# Editing a nanobody against threonyl-tRNA synthetase

A histidine on an exposed helix, able both to pack and to hydrogen-bond, marked this site on threonyl-tRNA synthetase from Alphaproteobacteria. Every structure and binding outcome here came from computation, not experiment.

Target sequence: MITGPLCRAARALVEWPRDHLANVSGVNVEAIADFEMRKLDPGVEARVKLQHALEQGGALFLPEGNDGLGVRLKFRQRDVRQINRLENEGGPVGEDDI

Starting nanobody: QVQLVESGGGLVQAGGSLRLSCAASGSSISLYTVGWYRQAPGKQRDFLAVIFSSGSTEYADSVKGRFTISRDNAKNTAYLQMNSLKVEDTAVYYCAALDGNSFLFAYWGQGTQVTVSS

Computed backbone of the complex, before any changes:
């Protein structure tokens, strides 16, 4: 399941500021910040919501079956002709703290 | 937009097994993150298991190793296989889905009763 560091990595990959993740996941922005800094686990339901939102935004959380954790961008299932019909890039893009 | 119906609950002796089904209609279940939850009388609803649209799964510690979540996209159905059932597993079991298009909306089934007798 998503960890704080994986949450920050996934946000970077999908180019989401933290407040955008908060808006689309319904998880409070301060809770996301605390989670990403490994200060406080927001609970399993919040972690499910964050992972769900980030996967819908284009992140793919890798299975733990090979002793590794990671996140990557989904390869677009369609031609990248840039027709924006199935883009998971619909969220805002902006500067964010790292 | 998705409707969920749980089935497969019932009475079972401790140590037994049940498989719950969460049949989806109105949309493909493969587009959703699907979770199983339960609620015993007078208690809060507990998370049990989740399967993400990617196929990744996670479990609550209390059921890890005993319960398995899965889905069959051809049947548009998610499953919870429950083994080594204990009396403490007695509850109403719910499936829920998180929609990728609305992010915040969870769709819930009406629940199915599981009763474990000793």
């Amino acid at each position: 399941m998503i960890t704080g560091p994986l949450c920050r990595a996934a946000r970077a990959l999908v180019e989401w500021p933290r407040d955008h993740l908060a808006n689309v996941s319904g998880v409070n922005v301060e809770a996301i910040a605390d989670f990403e800094m490994r200060k406080l686990d927001p609970g399993v339901e919040a972690r499910v919501k964050l992972q769900h939102a980030l996967e819908q935004g284009g992140a793919l959380f890798l299975p733990e079956g090979n002793d590794g954790l990671g996140v990557r961008l989904k390869f677009r299932q369609r031609d990248v002709r840039q027709i924006n019909r199935l883009e998971n890039e619909g969220g805002p893009v902006g500067e964010d703290d790292i | 937009q998705v409707q969920l119906v749980e089935s497969g609950g019932g009475l079972v002796q401790a140590g037994g097994s049940l498989r719950l089904s969460c049949a989806a209609s109105g949309s493909s279940i493969s587009l959703y993150t699907v979770g199983w939850y339960r609620q015993a009388p007078g208690k809060q609803r507990d998370f049990l298991a989740v399967i993400f649209s990617s196929g990744s799964t996670e479990y609550a510690d209390s059921v890890k190793g005993r319960f398995t979540i899965s889905r069959d996209n051809a049947k548009n159905t998610a499953y919870l296989q429950m083994n080594s059932l204990k009396v403490e597993d007695t509850a109403v079991y719910y499936c829920a889905a998180l929609d990728g298009n609305s992010f915040l909306f969870a769709y819930w089934g009406q629940g199915t009763q599981v009763t474990v007798s000793s």

Numbering is sequential along each chain and follows no antibody scheme. The histidine, target H52, initially formed hydrogen bonds with binder T33 and the backbone of binder D99. Along the same helix, target V44, E45, V48, Q51 and E55 met the nanobody's framework and CDR2. Each step edited the incumbent, the best nanobody up to that point.

1. G100->P, in CDR3, was predicted to be neutral. Glycine had only grazed target H52 and Q56, and proline did the same. The loop apparently tolerated the rigid ring without gaining anything from it, and the starting design remained the incumbent.

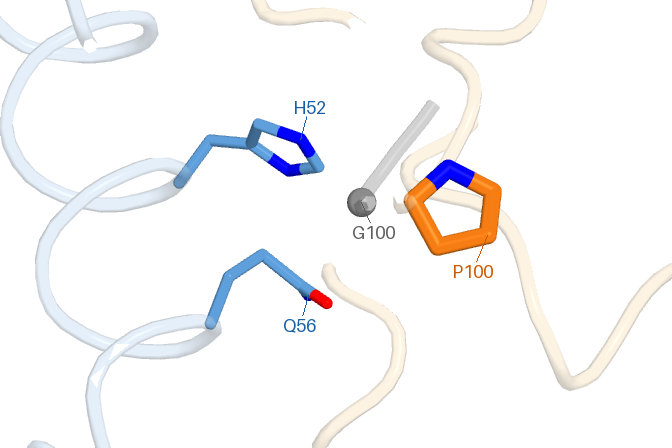
G100->P beside target H52 and Q56, with the old side chain gray, the new one orange and target residues blue. Here and below, any dashes link polar atoms that lie close in one sampled model; the text goes by what most predictions agree on, which may be fewer bonds.

2. F52->P, in CDR2, made the nanobody far less likely to bind, by the model. The phenyl ring had lain across target V48, Q51 and E55, whereas the variant could not be placed reliably. Proline offers much less surface and restricts the backbone, and either could have mattered. F52 stayed.

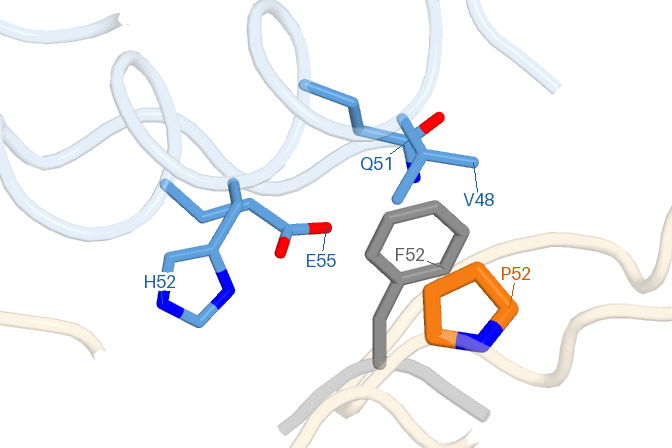
F52->P with target V48, Q51, H52 and E55.

3. With F103->H, in CDR3, the modelled interface was about as good as before. Phenylalanine had rested against target V24, A53 and Q56. Histidine lay against target V24 and S25 and hydrogen-bonded to the backbone of N23, V24 and G26. Polar contacts seemed to compensate for lost hydrophobic ones, and the edit was not retained.

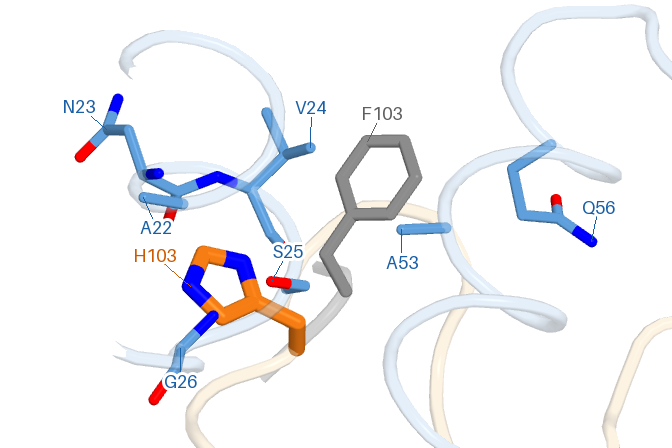
F103->H with target A22 through G26, A53 and Q56.

4. E58->I, in CDR2, was expected to enhance affinity. Glutamate had touched target M1 and hydrogen-bonded to its backbone; isoleucine gave up that bond but reached both M1 and V48, plausibly a better match for two nonpolar side chains. The pose shifted, giving binder S56 a hydrogen bond to target Q51, while binder Y37 left target E45 and binder F103 left target A53 and Q56. This variant became the incumbent.

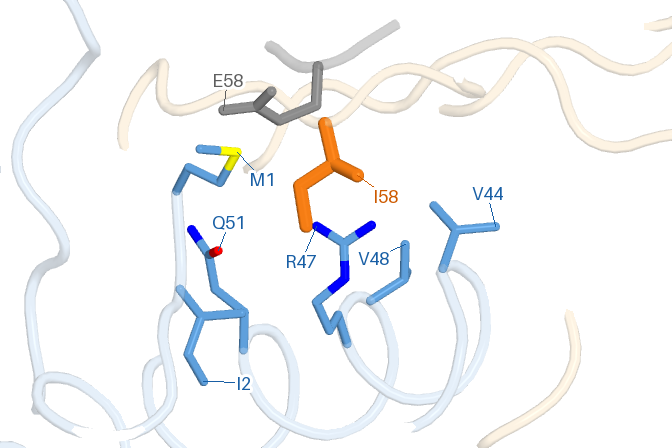
E58->I with target M1, I2, V44, R47, V48 and Q51.

5. F52->G was predicted to be strongly deleterious. In the incumbent, the ring spanned target V48, Q51, H52 and E55, and without it no convincing complex emerged. Flexible glycine had fared as poorly as rigid proline, which pointed to the missing ring as the common cause. The edit was dropped.

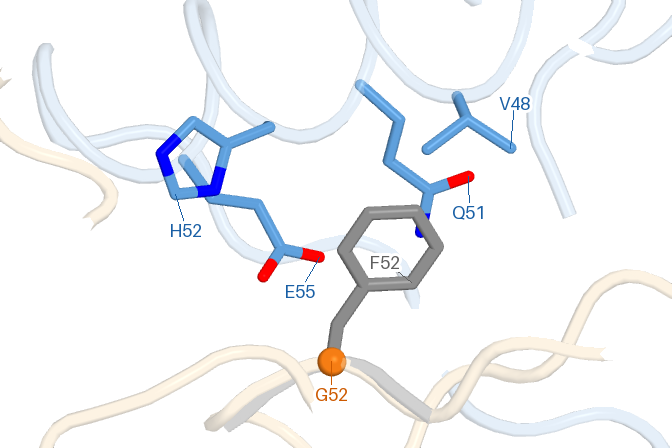
F52->G laid onto the earlier pose, with target V48, Q51, H52 and E55.

6. After V50->W, in CDR2, binding was far less likely, by the model. Valine had sat against target V48, and the tryptophan variant found no dependable pose. An indole was probably too large for a space where two small hydrophobic side chains met, so V50 was kept.

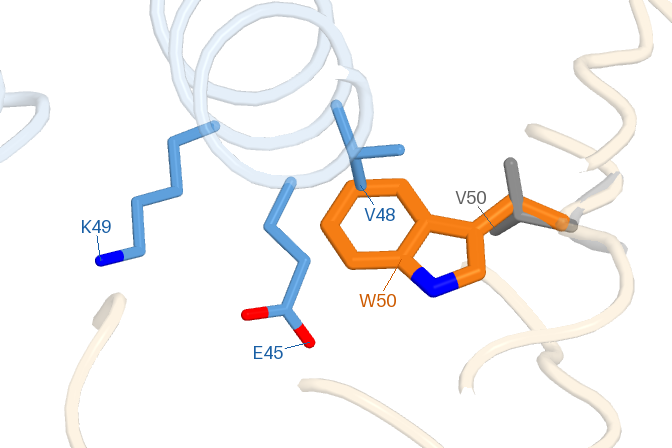
V50->W laid onto the earlier pose, with target E45, V48 and K49.

7. L98->Y/F103->K/L104->F, all in CDR3, greatly improved the modelled interface. Y98 kept leucine's contact with target H52 and added K49, whose long aliphatic stem can suit an aromatic ring. F104 reached target E45, V48 and K49, where leucine had made no lasting contact. K103 gave up phenylalanine's contact with target S25 and found no stable partner, and binder F47 and I58 came away from target V48. Broader coverage of the helix may have explained the gain, but no single edit could be credited. All three were carried forward.

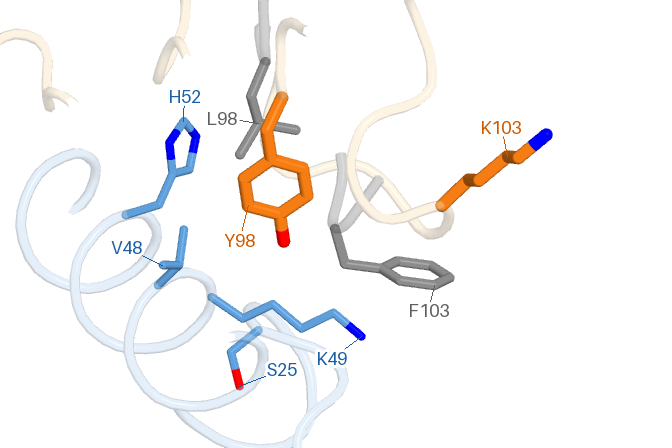
L98->Y/F103->K with target S25, V48, K49 and H52.

8. D99->H, in CDR3, was expected to reduce affinity sharply and was discarded. Both side chains merely brushed target H52, but binder Y98 lost target K49 and binder F104 lost target E45. The aspartate may therefore have helped shape the loop that presented those rings.

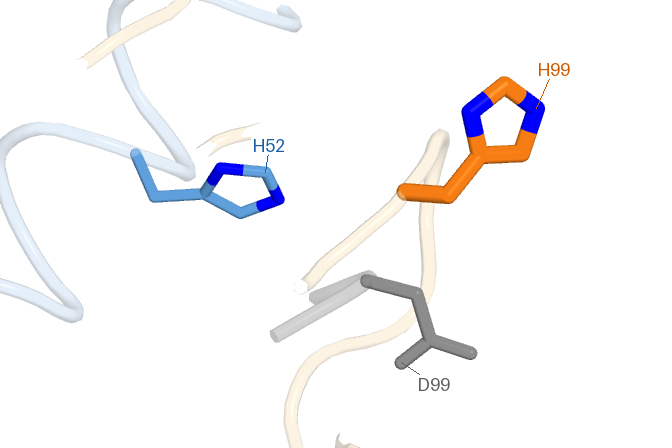
D99->H beside target H52.

9. F52->H/Y98->R/F104->I left the design much less likely to bind, by the model. The three original rings had together covered the target helix from E45 to E55, and their replacements gave no reliable placement. Lost packing, or arginine's charge near target K49, could have contributed, though the effects were inseparable. The incumbent stood.

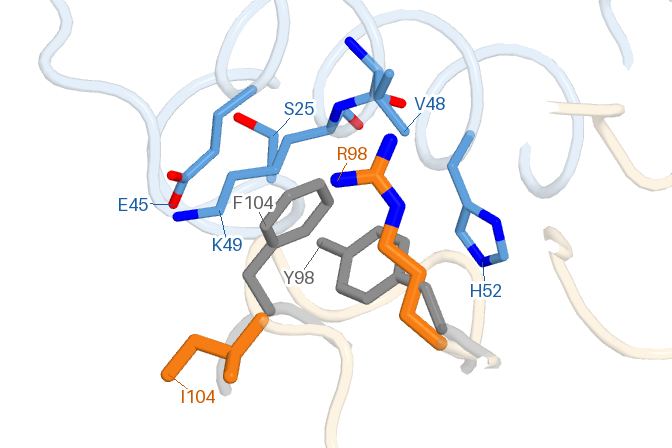
Y98->R/F104->I laid onto the earlier pose, with target S25, E45, V48, K49 and H52.

10. F52->K/G100->T/F104->L was predicted to be highly deleterious and was set aside. Binder F52 and F104 had both lain against the helix around target V48, while G100 had skimmed target V24 and H52. The variant had no trustworthy pose. Earlier single edits made the loss of F52 the leading suspect, without clearing the other two.

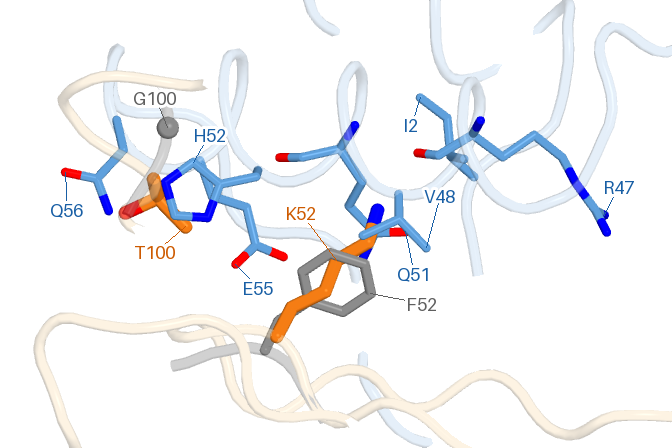
F52->K/G100->T laid onto the earlier pose, with target residues including V48, Q51, H52, E55 and Q56.

11. With G100->M, the modelled interface deteriorated. Methionine exchanged glycine's glancing contacts with target V24 and H52 for an equally faint one with Q56. Binder F47 and I58 regained target V48, but binder Y98 lost target K49. The long side chain perhaps nudged the loop while burying little of itself. Glycine remained.

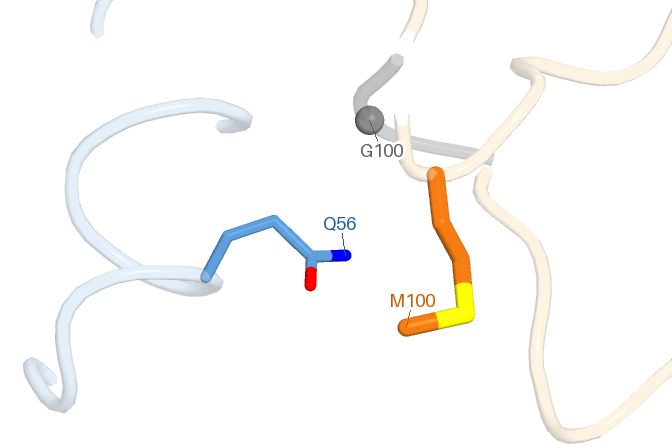
G100->M near target Q56, with the old binder laid onto the new pose.

12. S56->K, in CDR2, was expected to reduce affinity greatly. Serine had hydrogen-bonded to target Q51 and the backbone of target M1, and the lysine variant could not be positioned with confidence. A long, charged side chain was presumably unable to reproduce the hydroxyl's short-range geometry. S56 was retained.

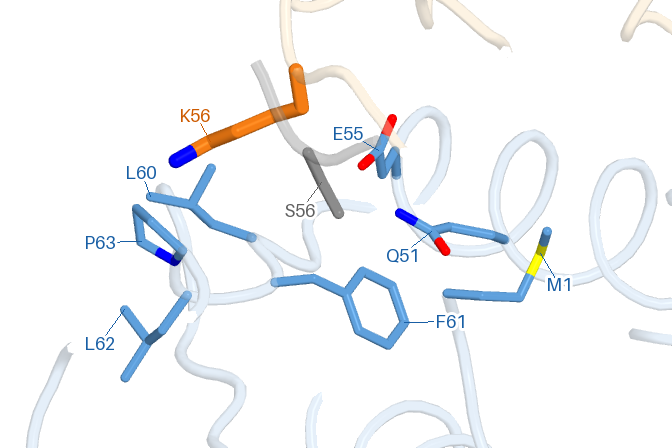
S56->K with target M1, Q51, E55 and L60 through P63.

13. I58->N caused the modelled interface to deteriorate markedly. Asparagine still touched target M1, but the pose moved. Binder S56 lost its bond to target Q51, and binder Y98 slid from target K49 and H52 onto V48. New packing of binder T33 on target H52 and binder F47 on target M1 did not compensate. Together with step 4, this suggested a preference for a nonpolar side chain here, and I58 stayed.

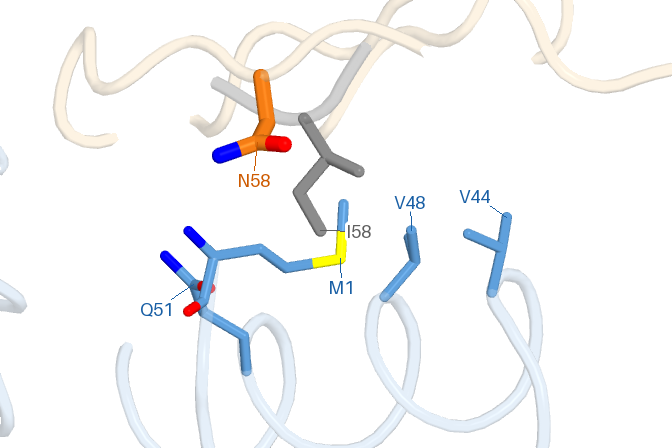
I58->N with target M1, V44, V48 and Q51.

14. S54->N/D99->H/G100->I made binding far less likely, by the model. S54, in CDR2, had hydrogen-bonded to target E55, whereas the two CDR3 residues had scarcely met the target. No credible complex remained to inspect. D99->H had already been damaging alone, so little could be concluded about the other edits, and none was kept.

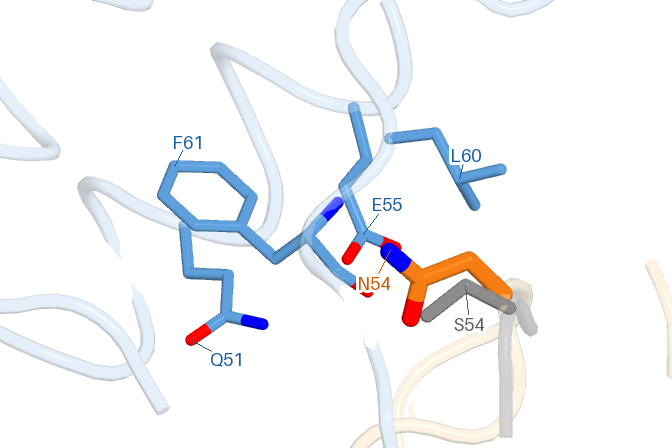
S54->N laid onto the earlier pose, with target Q51, E55, L60 and F61.

15. F52->M/S54->A/I58->V, all in CDR2, was predicted to be severely deleterious. Methionine held target V48, Q51 and H52 but missed E55. Alanine touched target E55 without serine's hydrogen bond, and valine preserved the contact with target M1. A looser hold on E55 was a plausible cause, although the smaller side chain at binder position 58 might also have counted. The incumbent was unchanged.

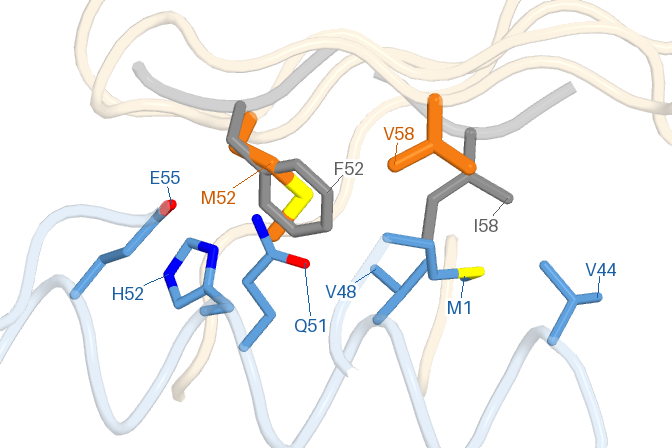
F52->M/I58->V with target M1, V44, V48, Q51, H52 and E55.

16. For L31->G/V50->I/Y98->T, a large reduction in affinity was expected. L31, in CDR1, had made no persistent contact, while V50 had met target V48 and Y98 had covered target K49 and H52. With no settled pose for the variant, a looser CDR1, crowding by isoleucine and loss of the tyrosine ring all remained possible explanations. The edits were rejected.

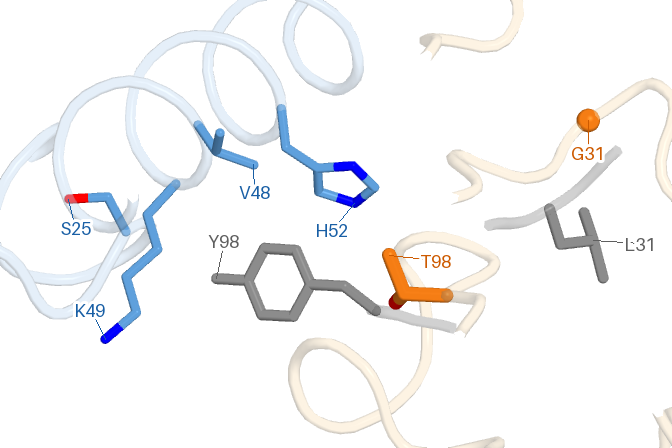
L31->G/Y98->T with target S25, V48, K49 and H52.

17. F104->T was predicted to be beneficial. Threonine surrendered the ring's packing against target E45, V48 and K49 and made no stable contact of its own. Its neighbour K103, however, now settled against target V24, S25 and G26. The smaller residue may have let CDR3 lean toward that patch, and the ring's contacts were evidently dispensable. This design became the incumbent.

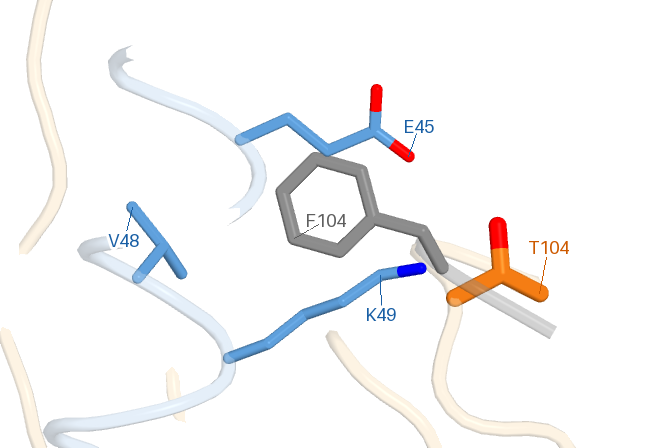
F104->T with target E45, V48 and K49.

18. On V50->M, the modelled interface deteriorated substantially. Methionine touched target V48 as valine had, while binder S56 exchanged its hydrogen bond to target Q51 for one to the backbone of target F61. These contacts hardly explained so large a loss, though extra bulk may have disturbed the seating of CDR2, as suspected for tryptophan. Valine was kept.

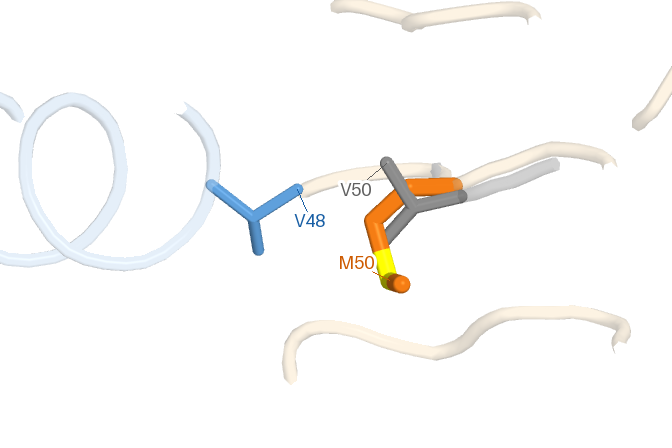
V50->M beside target V48.

The best design overall came from step 17 and carried E58->I/L98->Y/F103->K/L104->T relative to the start. Its interface was confidently predicted, and by the model it was far more likely to bind than the starting nanobody.

Final nanobody: QVQLVESGGGLVQAGGSLRLSCAASGSSISLYTVGWYRQAPGKQRDFLAVIFSSGSTIYADSVKGRFTISRDNAKNTAYLQMNSLKVEDTAVYYCAAYDGNSKTFAYWGQGTQVTVSS

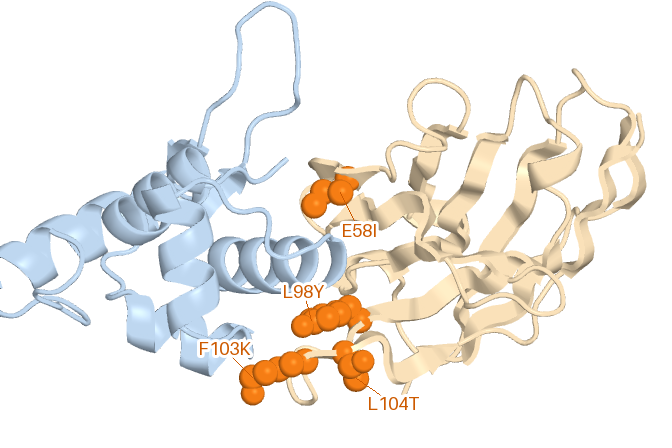
The whole final complex, with the target pale blue, the binder pale orange and side chains that differ from the start as orange spheres.

Against this target, the predictions favored hydrophobic cover for V48, aromatic rings around H52 and short hydrogen bonds alongside. Binder F52 spanned target V48, Q51, H52 and E55, and every variant lacking it fared much worse. A compact valine at binder position 50 and a nonpolar isoleucine at 58 joined F47 and F105 around target V48, with I58 finally touching target R47 as well. The small hydroxyl side chains of binder T33, S54 and S56 bonded to target H52, E55 and Q51, respectively. In CDR3, Y98 covered target K49 and H52, and K103 lay along target V24 to G26, although neither residue was tested in isolation. Threonine was preferred to phenylalanine at binder position 104, despite touching less of the target.

The predictions argued against removing the binder's ring at 52, enlarging V50, placing a polar residue at 58 or putting a long, charged one at 56. They also disfavored histidine at 99 and methionine at 100, positions that hardly met the target but seemed to influence how the rest of CDR3 lay against it.